# Reading an antibody interface on a STAS/SEC14 domain protein

The target is a STAS/SEC14 domain-containing protein from an Anaerolineales bacterium, possibly just one domain of it. The site combines helices with neighbouring loops, and the binder is an antibody Fv.

Target sequence: MKWELIHNTIDKILVVKTEGVLDLPSADRMRAEGWKVLKEHKYLRCLLDHSKADGISLSTLEIYDLPKRYKELNIPYNFRMAVVVPNTMQEDMAFFETVCRNNGYSVSVFFDHESALSWLKS

Starting binder: VH: EVQLQQSGPELVKPGASVKISCKASGYIFAVYSINWVKQSHGKSLEWIGNIKHYNGDTSYNQKFKGKATLTVDKSSTTAYMELRSLTSEDSAVYYCTREMAYGDVLRYWGQGTTLTVSS VL: DIVMTQSHKFMSTSVGDRVSITCKASQDIIILVAWYQQKPGQSPKLLIYSADFRATGVPDRFTGSGSGTDFTFTISSVQAEDLAVYYCQQSYSTPYTFGGGTKLEIK

Backbone model:
Amino acid sequence: MKWELIHNTIDKILVVKTEGVLDLPSADRMRAEGWKVLKEHKYLRCLLDHSKADGISLSTLEIYDLPKRYKELNIPYNFRMAVVVPNTMQEDMAFFETVCRNNGYSVSVFFDHESALSWLKS
Amino acid sequence: EVQLQQSGPELVKPGASVKISCKASGYIFAVYSINWVKQSHGKSLEWIGNIKHYNGDTSYNQKFKGKATLTVDKSSTTAYMELRSLTSEDSAVYYCTREMAYGDVLRYWGQGTTLTVSS
Amino acid sequence: DIVMTQSHKFMSTSVGDRVSITCKASQDIIILVAWYQQKPGQSPKLLIYSADFRATGVPDRFTGSGSGTDFTFTISSVQAEDLAVYYCQQSYSTPYTFGGGTKLEIK
């Protein structure tokens, strides 16, 4: 998986655009890189744009454990992450969204960039 | 609509090989894995293995290593399972399934292919 | 391998009754269980995953619960079309394994 980090300095939002297949090793690398940048710039909001991603290759256990990885990085609970995916992945993302929210993390899934951005600004 | 259309019933002799097809439609074939499941008459379900189309990776139940070989053909959006050195214990219904994106939840099922191994 | 045990091979019920089917894992699998329905002559159909998540299009009368090693699948008001074999499956680790099935019979 490849990703690009784009700074929205006006709204203090880090945009992460992905291509390829999301798997756990690449997700771990992306999270570490993105979190380092967020801390350096003191941003508390991220837009993760998977609209050009080819798919997700994570097990149910790997998704269930994602909040544990967030906790290991000391990601604060007031951090907000909007995730944009193709509309065809709506059912697939429901478990991820619920697991994150049940662990206290502010994560929401969207199917277009503007809805995600609007939610992050509210 | 997601659809998995399997090849028809097979009647084969012991020692032969058979290749069962699973034609996928209604989704981006390269994004999702195909799993294979065996159901012997009067018995439960057994997971055989899966194949990830996007990188060619396979994972097999150890019980079926050497028995089953999983492949895909991108141009025809078709997954295949070859079973070799057939015995009467290989007689079963075989299903292909498409998992959810986070693999291991068998969301969509083909209609099944009945294999009968008879001397 | 993780063994999934459904202690009842058969259960009899009547239309309108509440019925619960149990499944026990040989080790802690957290919430990582799925439930499938197989009607006569048909392929299995996913009803419940991750213990209590209902697959899209599955009626509200089908629910799941449990964590750790003990899991329950419940039909709140049985209908005639619910005559089937019900299987649990662990999604914790490979090889993914199924319970022996519970056949629901209507009196």
């Amino acid at each position: 998986m490849k990703w690009e980090l784009i700074h929205n300095t006006i709204d203090k939002i880090l945009v992460v655009k992905t291509e390829g297949v999301l798997d756990l090793p690449s997700a771990d690398r992306m999270r570490a890189e993105g979190w380092k940048v967020l801390k350096e710039h003191k941003y508390l909001r991220c837009l993760l744009d998977h609209s050009k991603a080819d798919g997700i290759s994570l097990s149910t256990l790997e998704i269930y454990d994602l909040p544990k990885r967030y906790k290991e990085l000391n990601i604060p609970y007031n951090f907000r992450m909007a995730v944009v995916v193709p509309n065809t992945m709506q059912e697939d993302m429901a478990f991820f969204e619920t697991v994150c929210r049940n662990n206290g993390y502010s994560v929401s899934v969207f199917f277009d960039h503007e809805s995600a951005l609007s939610w992050l600004k509210s | 609509e997601v659809q998995l259309q399997q090849s028809g019933p097979e009647l084969v002799k012991p020692g032969a090989s058979v290749k069962i097809s699973c034609k996928a439609s209604g989704y981006i074939f390269a994004v999702y894995s195909i799993n294979w499941v065996k159901q012997s008459h009067g018995k439960s379900l057994e997971w055989i293995g899966n194949i990830k189309h996007y990188n060619g990776d396979t994972s097999y139940n150890q019980k079926f290593k050497g028995k089953a070989t999983l492949t895909v053909d991108k141009s025809s959006t078709t997954a295949y399972m070859e079973l070799r050195s057939l015995t009467s214990e290989d007689s079963a219904v075989y299903y292909c399934t498409r998992e959810m994106a986070y693999g291991d939840v068998l969301r969509y099922w083909g209609q099944g292919t009945t294999l009968t191994v008879s001397s | 391998d993780i063994v999934m045990t459904q202690s009842h091979k058969f259960m009899s019920t009547s239309v309108g009754d509440r019925v619960s089917i149990t499944c026990k894992a040989s080790q802690d699998i957290i919430i990582l269980v799925a439930w499938y329905q197989q009607k006569p002559g048909q392929s299995p159909k996913l009803l419940i995953y991750s213990a209590d998540f209902r697959a899209t299009g599955v009626p509200d009368r089908f629910t799941g619960s449990g964590s750790g090693t003990d899991f329950t699948f419940t039909i709140s008001s049985v209908q005639a079309e619910d005559l089937a074999v019900y299987y649990c499956q662990q999604s914790y680790s490979t090889p993914y394994t199924f319970g022996g099935g519970t056949k629901l019979e209507i009196k």

Binder residues carry H: for the heavy chain or L: for the light chain, and target residues have no prefix. Numbering is sequential along each chain. Every structure and outcome here is computed, not measured. Each variant is built on and compared with the template, the best design so far.

## L:Phe53→Leu

Q: L:Phe53, in CDR-L2, rests against Phe95 and Thr98 on a target helix. What happens to binding with leucine here?

A: Binding is predicted to deteriorate, so the template stays. No reliable pose emerges. Short, branched leucine may cover this patch less well than the ring.

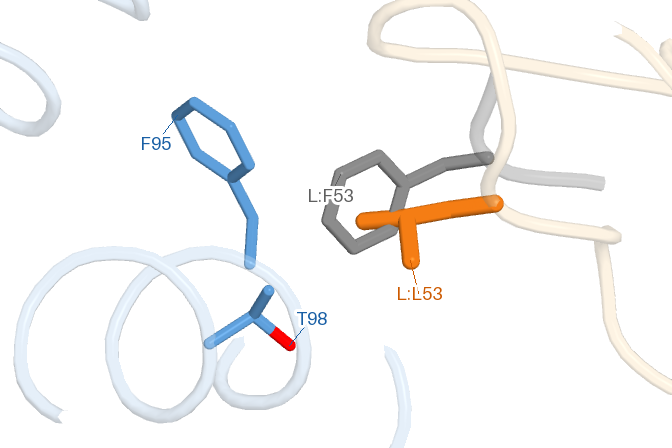
L:Phe53→Leu beside Phe95 and Thr98, with the old side chain gray, the new one orange and target residues blue. Only one of the repeated predictions is pictured each time, with dashes for its possible hydrogen bonds; the discussion ignores those that don't recur across predictions.

## H:Gly103→Asn and L:Ser91→Leu

Q: H:Gly103, in CDR-H3, forms a backbone-to-backbone hydrogen bond with Leu58, while L:Ser91, in CDR-L3, grazes Thr60. Would these replacements give a better binder?

A: No, the prediction is an equivalent binder, and the template stays. H:Asn103 trades the backbone bond for packing on Thr60, while L:Leu91 remains peripheral. H:Tyr102 leaves Asp92, and H:Asp104 loses a hydrogen bond to Thr60. The new packing may offset these losses.

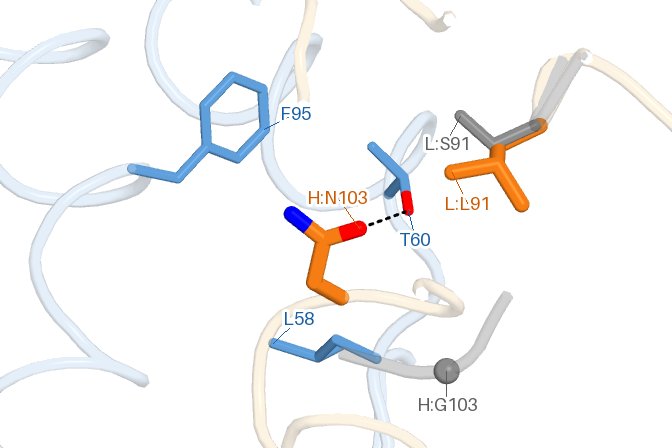
H:Gly103→Asn and L:Ser91→Leu near Leu58, Thr60 and Phe95, with the old binder overlaid on the new pose.

## H:Tyr102→His

Q: H:Tyr102, in CDR-H3, touches Leu58, Thr60, Ile63, Asp92 and Phe95. What would you expect histidine to do to binding strength?

A: Probably nothing, by the prediction, so the template is unchanged. Histidine packs only on Thr60 and Ile63 but also hydrogen-bonds to Thr60, which may compensate for its smaller ring.

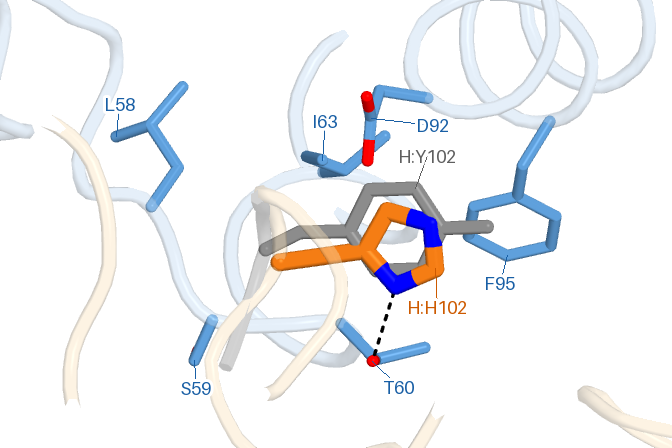
H:Tyr102→His among Leu58, Thr60, Ile63, Asp92 and Phe95.

## H:Ala101→Ser and H:Arg107→Lys

Q: In CDR-H3, H:Ala101 packs on Asp92 and bonds to it through the backbone, while H:Arg107 forms a salt bridge with Glu91. How does binding respond to these replacements?

A: Predicted binding deteriorates sharply, and both are dropped. There is no dependable pose to inspect. Lysine keeps the charge but lacks arginine's broad hydrogen-bonding group, and serine adds polarity, so either could be responsible.

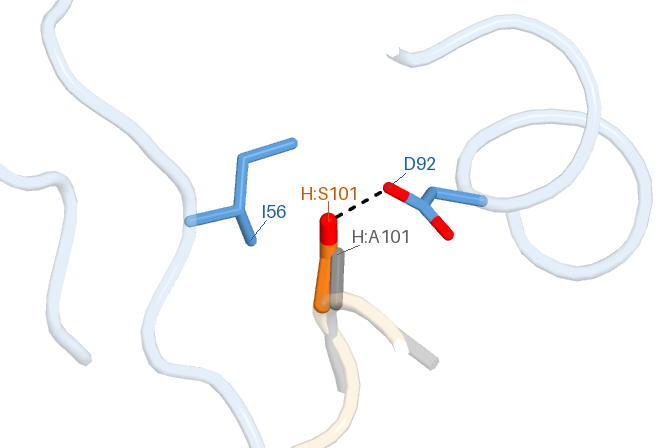
H:Ala101→Ser near Ile56 and Asp92.

## H:Ala101→Leu and H:Tyr102→Phe

Q: H:Ala101 sits against Asp92, and H:Tyr102 reaches from Leu58 to Phe95. Would this more hydrophobic pair make a better binder?

A: No, it is modelled as equivalent and is not kept. Leucine retains the backbone bond and reaches Ile56 and Met89, while phenylalanine exchanges Thr60 for Ser59. H:Tyr54 loses its hold on Ser57, perhaps cancelling the added packing.

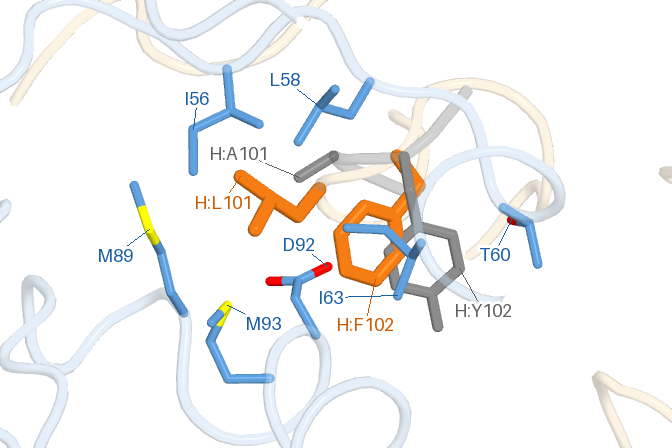
H:Ala101→Leu and H:Tyr102→Phe among Ile56, Leu58, Ile63, Met89 and Asp92.

## L:Ser50→Leu

Q: L:Ser50, in CDR-L2, lies against Phe95. What should leucine do to binding?

A: It is predicted to weaken it, so serine stays. The complex has no convincing pose. Although an aromatic neighbour often suits leucine, space here may be limited.

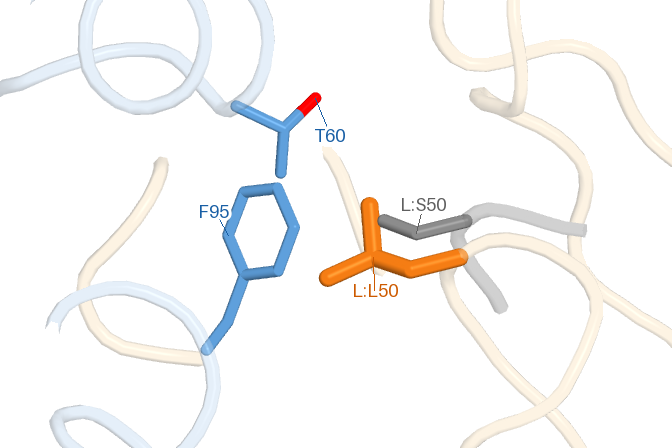
L:Ser50→Leu near Thr60 and Phe95.

## H:Val31→Lys and H:Asp104→Ser

Q: H:Val31, in CDR-H1, packs on Asp54, and H:Asp104, in CDR-H3, hydrogen-bonds to Thr60's side chain and backbone. What happens when both are replaced?

A: Predicted binding stays level, and the template stands. Lysine keeps the Asp54 contact and bonds to Ala53's backbone, while serine holds only Thr60's side chain. New hydrogen bonds from H:Tyr102 to Asp92's backbone and from H:Gly103 to Thr60 may help balance the loss.

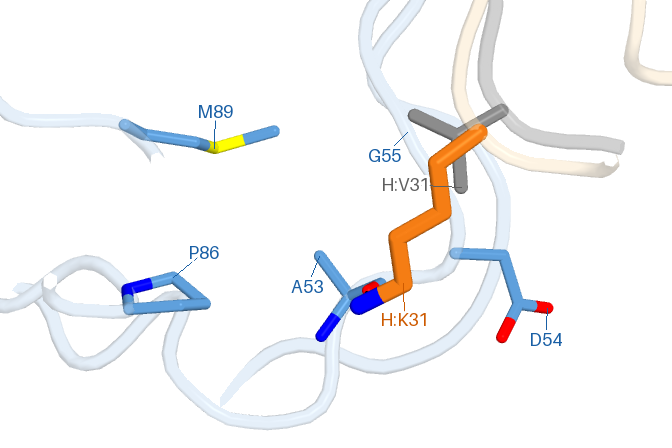
H:Val31→Lys near Ala53, Asp54 and Gly55.

## H:Asp104→Asn and H:Tyr108→Glu

Q: H:Asp104 hydrogen-bonds to Thr60, while H:Tyr108, also in CDR-H3, just brushes Glu91. Would this variant be a better binder?

A: No, it is predicted to be far worse and is set aside. No trustworthy pose results. Asparagine may accept hydrogen bonds less well, or the new glutamate may repel Glu91, but the effects cannot be separated.

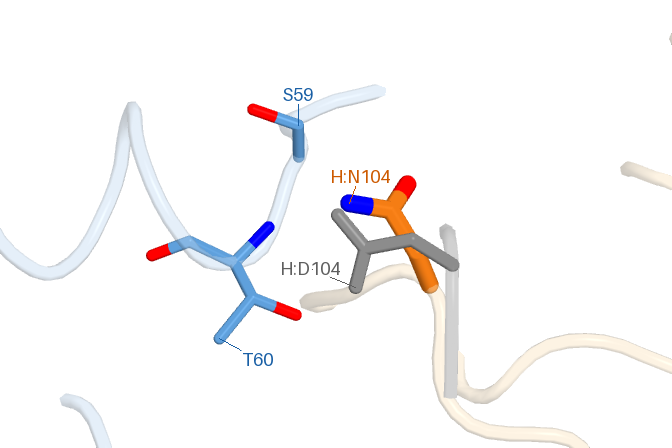
H:Asp104→Asn beside Ser59 and Thr60.

## H:Ala30→Arg

Q: H:Ala30, in CDR-H1, has no lasting contact with the target. What would you expect from arginine?

A: Predicted binding strengthens greatly, and this becomes the template. Arginine forms a salt bridge and a backbone-to-backbone hydrogen bond with Asp54. H:Ile28 now packs on Pro86 and Thr88, and H:Phe29 on Ala53, although H:Tyr54 loses its bond to Ser57. The gain plausibly comes from the whole loop settling against the target.

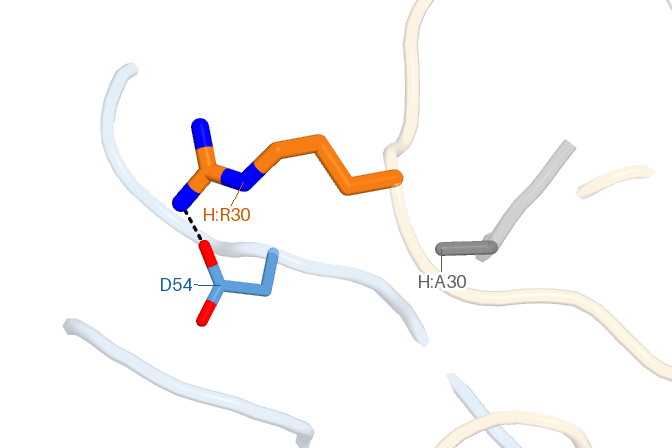
H:Ala30→Arg beside Asp54.

## H:Met100→His

Q: H:Met100, in CDR-H3, lies across Glu91 and Asp92. What happens to binding with histidine?

A: Binding is predicted to deteriorate, so methionine stays. Histidine hydrogen-bonds to Asp92 but leaves Glu91. Neighbouring residues gain contacts with Thr60 and Asp92, yet H:Ile28 loses Pro86 and H:Phe29 loses Ala53 and Asp54. The rigid ring may improve local contacts at CDR-H1's expense.

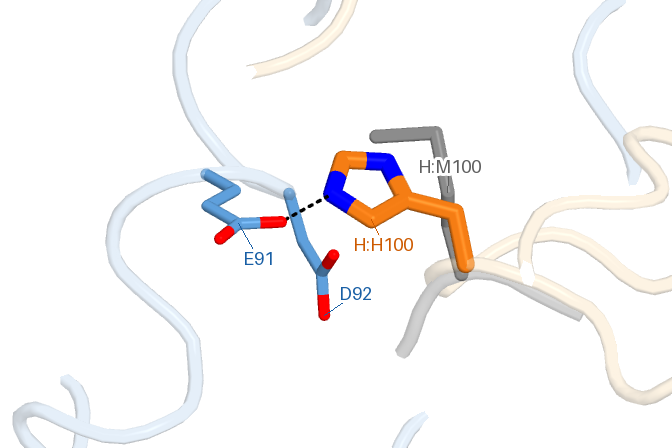
H:Met100→His beside Glu91 and Asp92.

## L:Ser50→Ile and L:Ser91→Thr

Q: L:Ser50 touches Phe95, and L:Ser91 has no steady contact in this template. Would these branched side chains give a better binder?

A: No, the prediction is a worse one, and neither is kept. Isoleucine packs on Thr60 and Phe95, while threonine only skims Thr60. L:Ile31 loses Phe95 and H:Phe29 loses Ile56. Together with the leucine variant, this suggests crowding at L:50, though threonine may contribute.

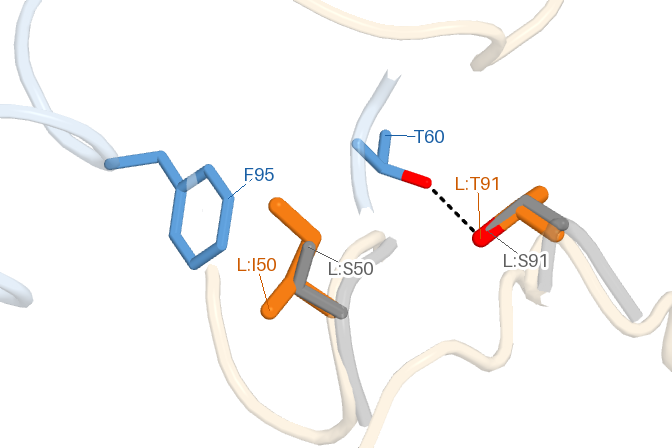
L:Ser50→Ile and L:Ser91→Thr near Thr60 and Phe95.

## H:Asp104→Thr

Q: H:Asp104 now packs on Ser59 and forms a hydrogen-bond network with Thr60. What should threonine do to binding?

A: It is predicted to weaken it, so aspartate remains. Threonine hardly reaches Thr60, and CDR-H1 loses contacts with Pro86, Ile56 and Asp54's backbone. The Thr60 bonding probably matters, since serine retained some of it in a variant that held level.

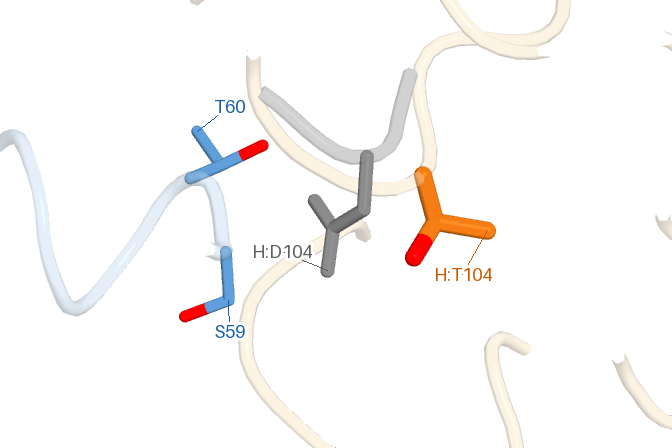
H:Asp104→Thr beside Ser59 and Thr60.

## H:Tyr102→Val and L:Ile30→Lys

Q: H:Tyr102 now contacts Ile56, Leu58, Ile63, Asp92, Met93 and Phe96, while L:Ile30, in CDR-L1, rests on Tyr64. What happens with both replacements?

A: Predicted binding improves, making this the template. Valine keeps Ile56, Ile63, Asp92 and Met93, and lysine still packs on Tyr64. H:Ile28 loses Pro86, H:Phe29 loses Ala53, and L:Tyr49 loses a bond to Glu91's backbone. These contacts do not explain the gain, and neither replacement can be credited alone.

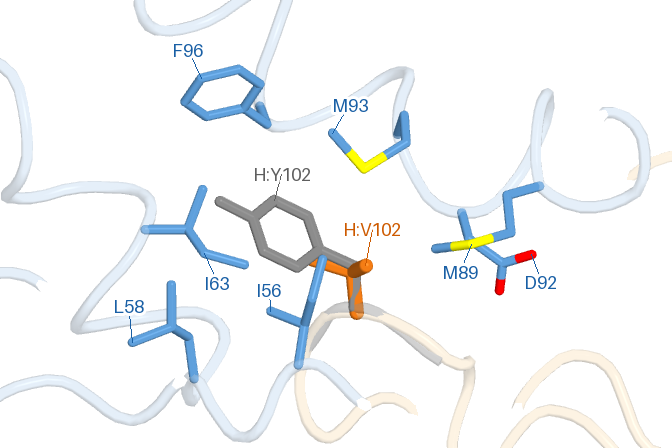
H:Tyr102→Val among Ile56, Ile63, Asp92 and Met93.

## H:Ile28→Thr and H:Arg30→Lys

Q: In CDR-H1, H:Ile28 currently makes no steady contact, while H:Arg30 holds Asp54 by a salt bridge and a backbone bond. Would this pair give a better binder?

A: No, an equivalent one is predicted, and the template stays. Threonine grazes Thr88. Lysine keeps the backbone bond without the salt bridge, suggesting that the loop's placement matters more than that ion pair.

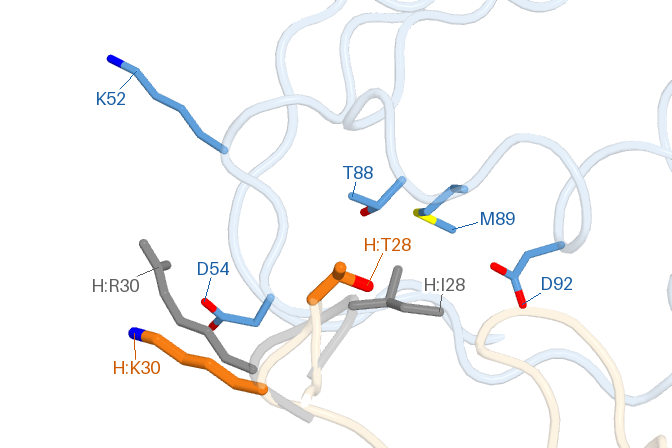
H:Ile28→Thr and H:Arg30→Lys near Asp54 and Thr88.

## H:Val31→Thr and L:Phe53→Met

Q: H:Val31 packs on Asp54 and bonds to its backbone, while L:Phe53 covers Ala94, Phe95 and Thr98. What would you expect these replacements to do?

A: They are predicted to strengthen binding, and both are kept. Threonine preserves the backbone bond and packs on Val21 and Gly55. Methionine retains the ring's partners, perhaps because it is longer and more flexible than leucine. The gain cannot be assigned to either alone.

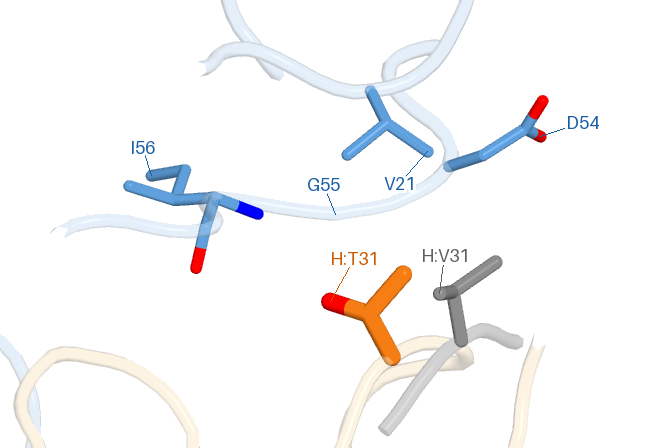
H:Val31→Thr near Val21, Asp54 and Gly55.

## The resulting design

The best design carries H:Ala30→Arg, H:Val31→Thr, H:Tyr102→Val, L:Ile30→Lys and L:Phe53→Met. It has a confidently modelled interface and is predicted to bind far better than the start.

Final binder: VH: EVQLQQSGPELVKPGASVKISCKASGYIFRTYSINWVKQSHGKSLEWIGNIKHYNGDTSYNQKFKGKATLTVDKSSTTAYMELRSLTSEDSAVYYCTREMAVGDVLRYWGQGTTLTVSS VL: DIVMTQSHKFMSTSVGDRVSITCKASQDIKILVAWYQQKPGQSPKLLIYSADMRATGVPDRFTGSGSGTDFTFTISSVQAEDLAVYYCQQSYSTPYTFGGGTKLEIK

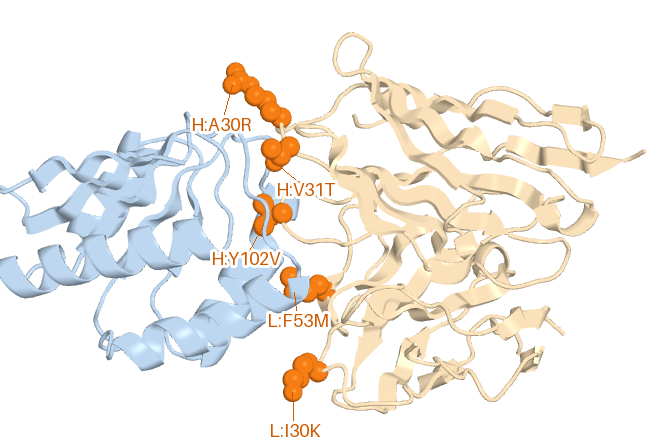
The final complex, with the target pale blue, the binder pale orange and side chains differing from the start as orange spheres.

## What this target wants

The predictions favor CDR-H1 lying along the Asp54 loop, with H:Phe29 packing beside it, a long basic residue at H:30 and threonine at H:31. Backbone pairing appears more important than the salt bridge, as H:Arg30 only packs on Asp54 in the final model.

In CDR-H3, they favor keeping H:Asp104 bonded to Thr60, H:Arg107 paired with Glu91 and flexible H:Met100 across Glu91 and Asp92. The backbones of H:Ala101 and H:Gly103 engage Asp92 and Leu58. H:102 needs no aromatic ring, since compact valine reaches Ile56, Ile63 and Met93.

On the light chain, they favor small serine at L:50 and methionine or phenylalanine at L:53 against Phe95. L:Lys30 and L:Ile31 cover Tyr64, while L:Leu32 and L:Tyr92 cover Leu61.

The predictions argue against bulky aliphatic residues at L:50, leucine at L:53, histidine at H:100 and threonine at H:104. The largest predicted losses come from H:Ser101 with H:Lys107 and from H:Asn104 with H:Glu108, both pairs that alter CDR-H3 next to Glu91.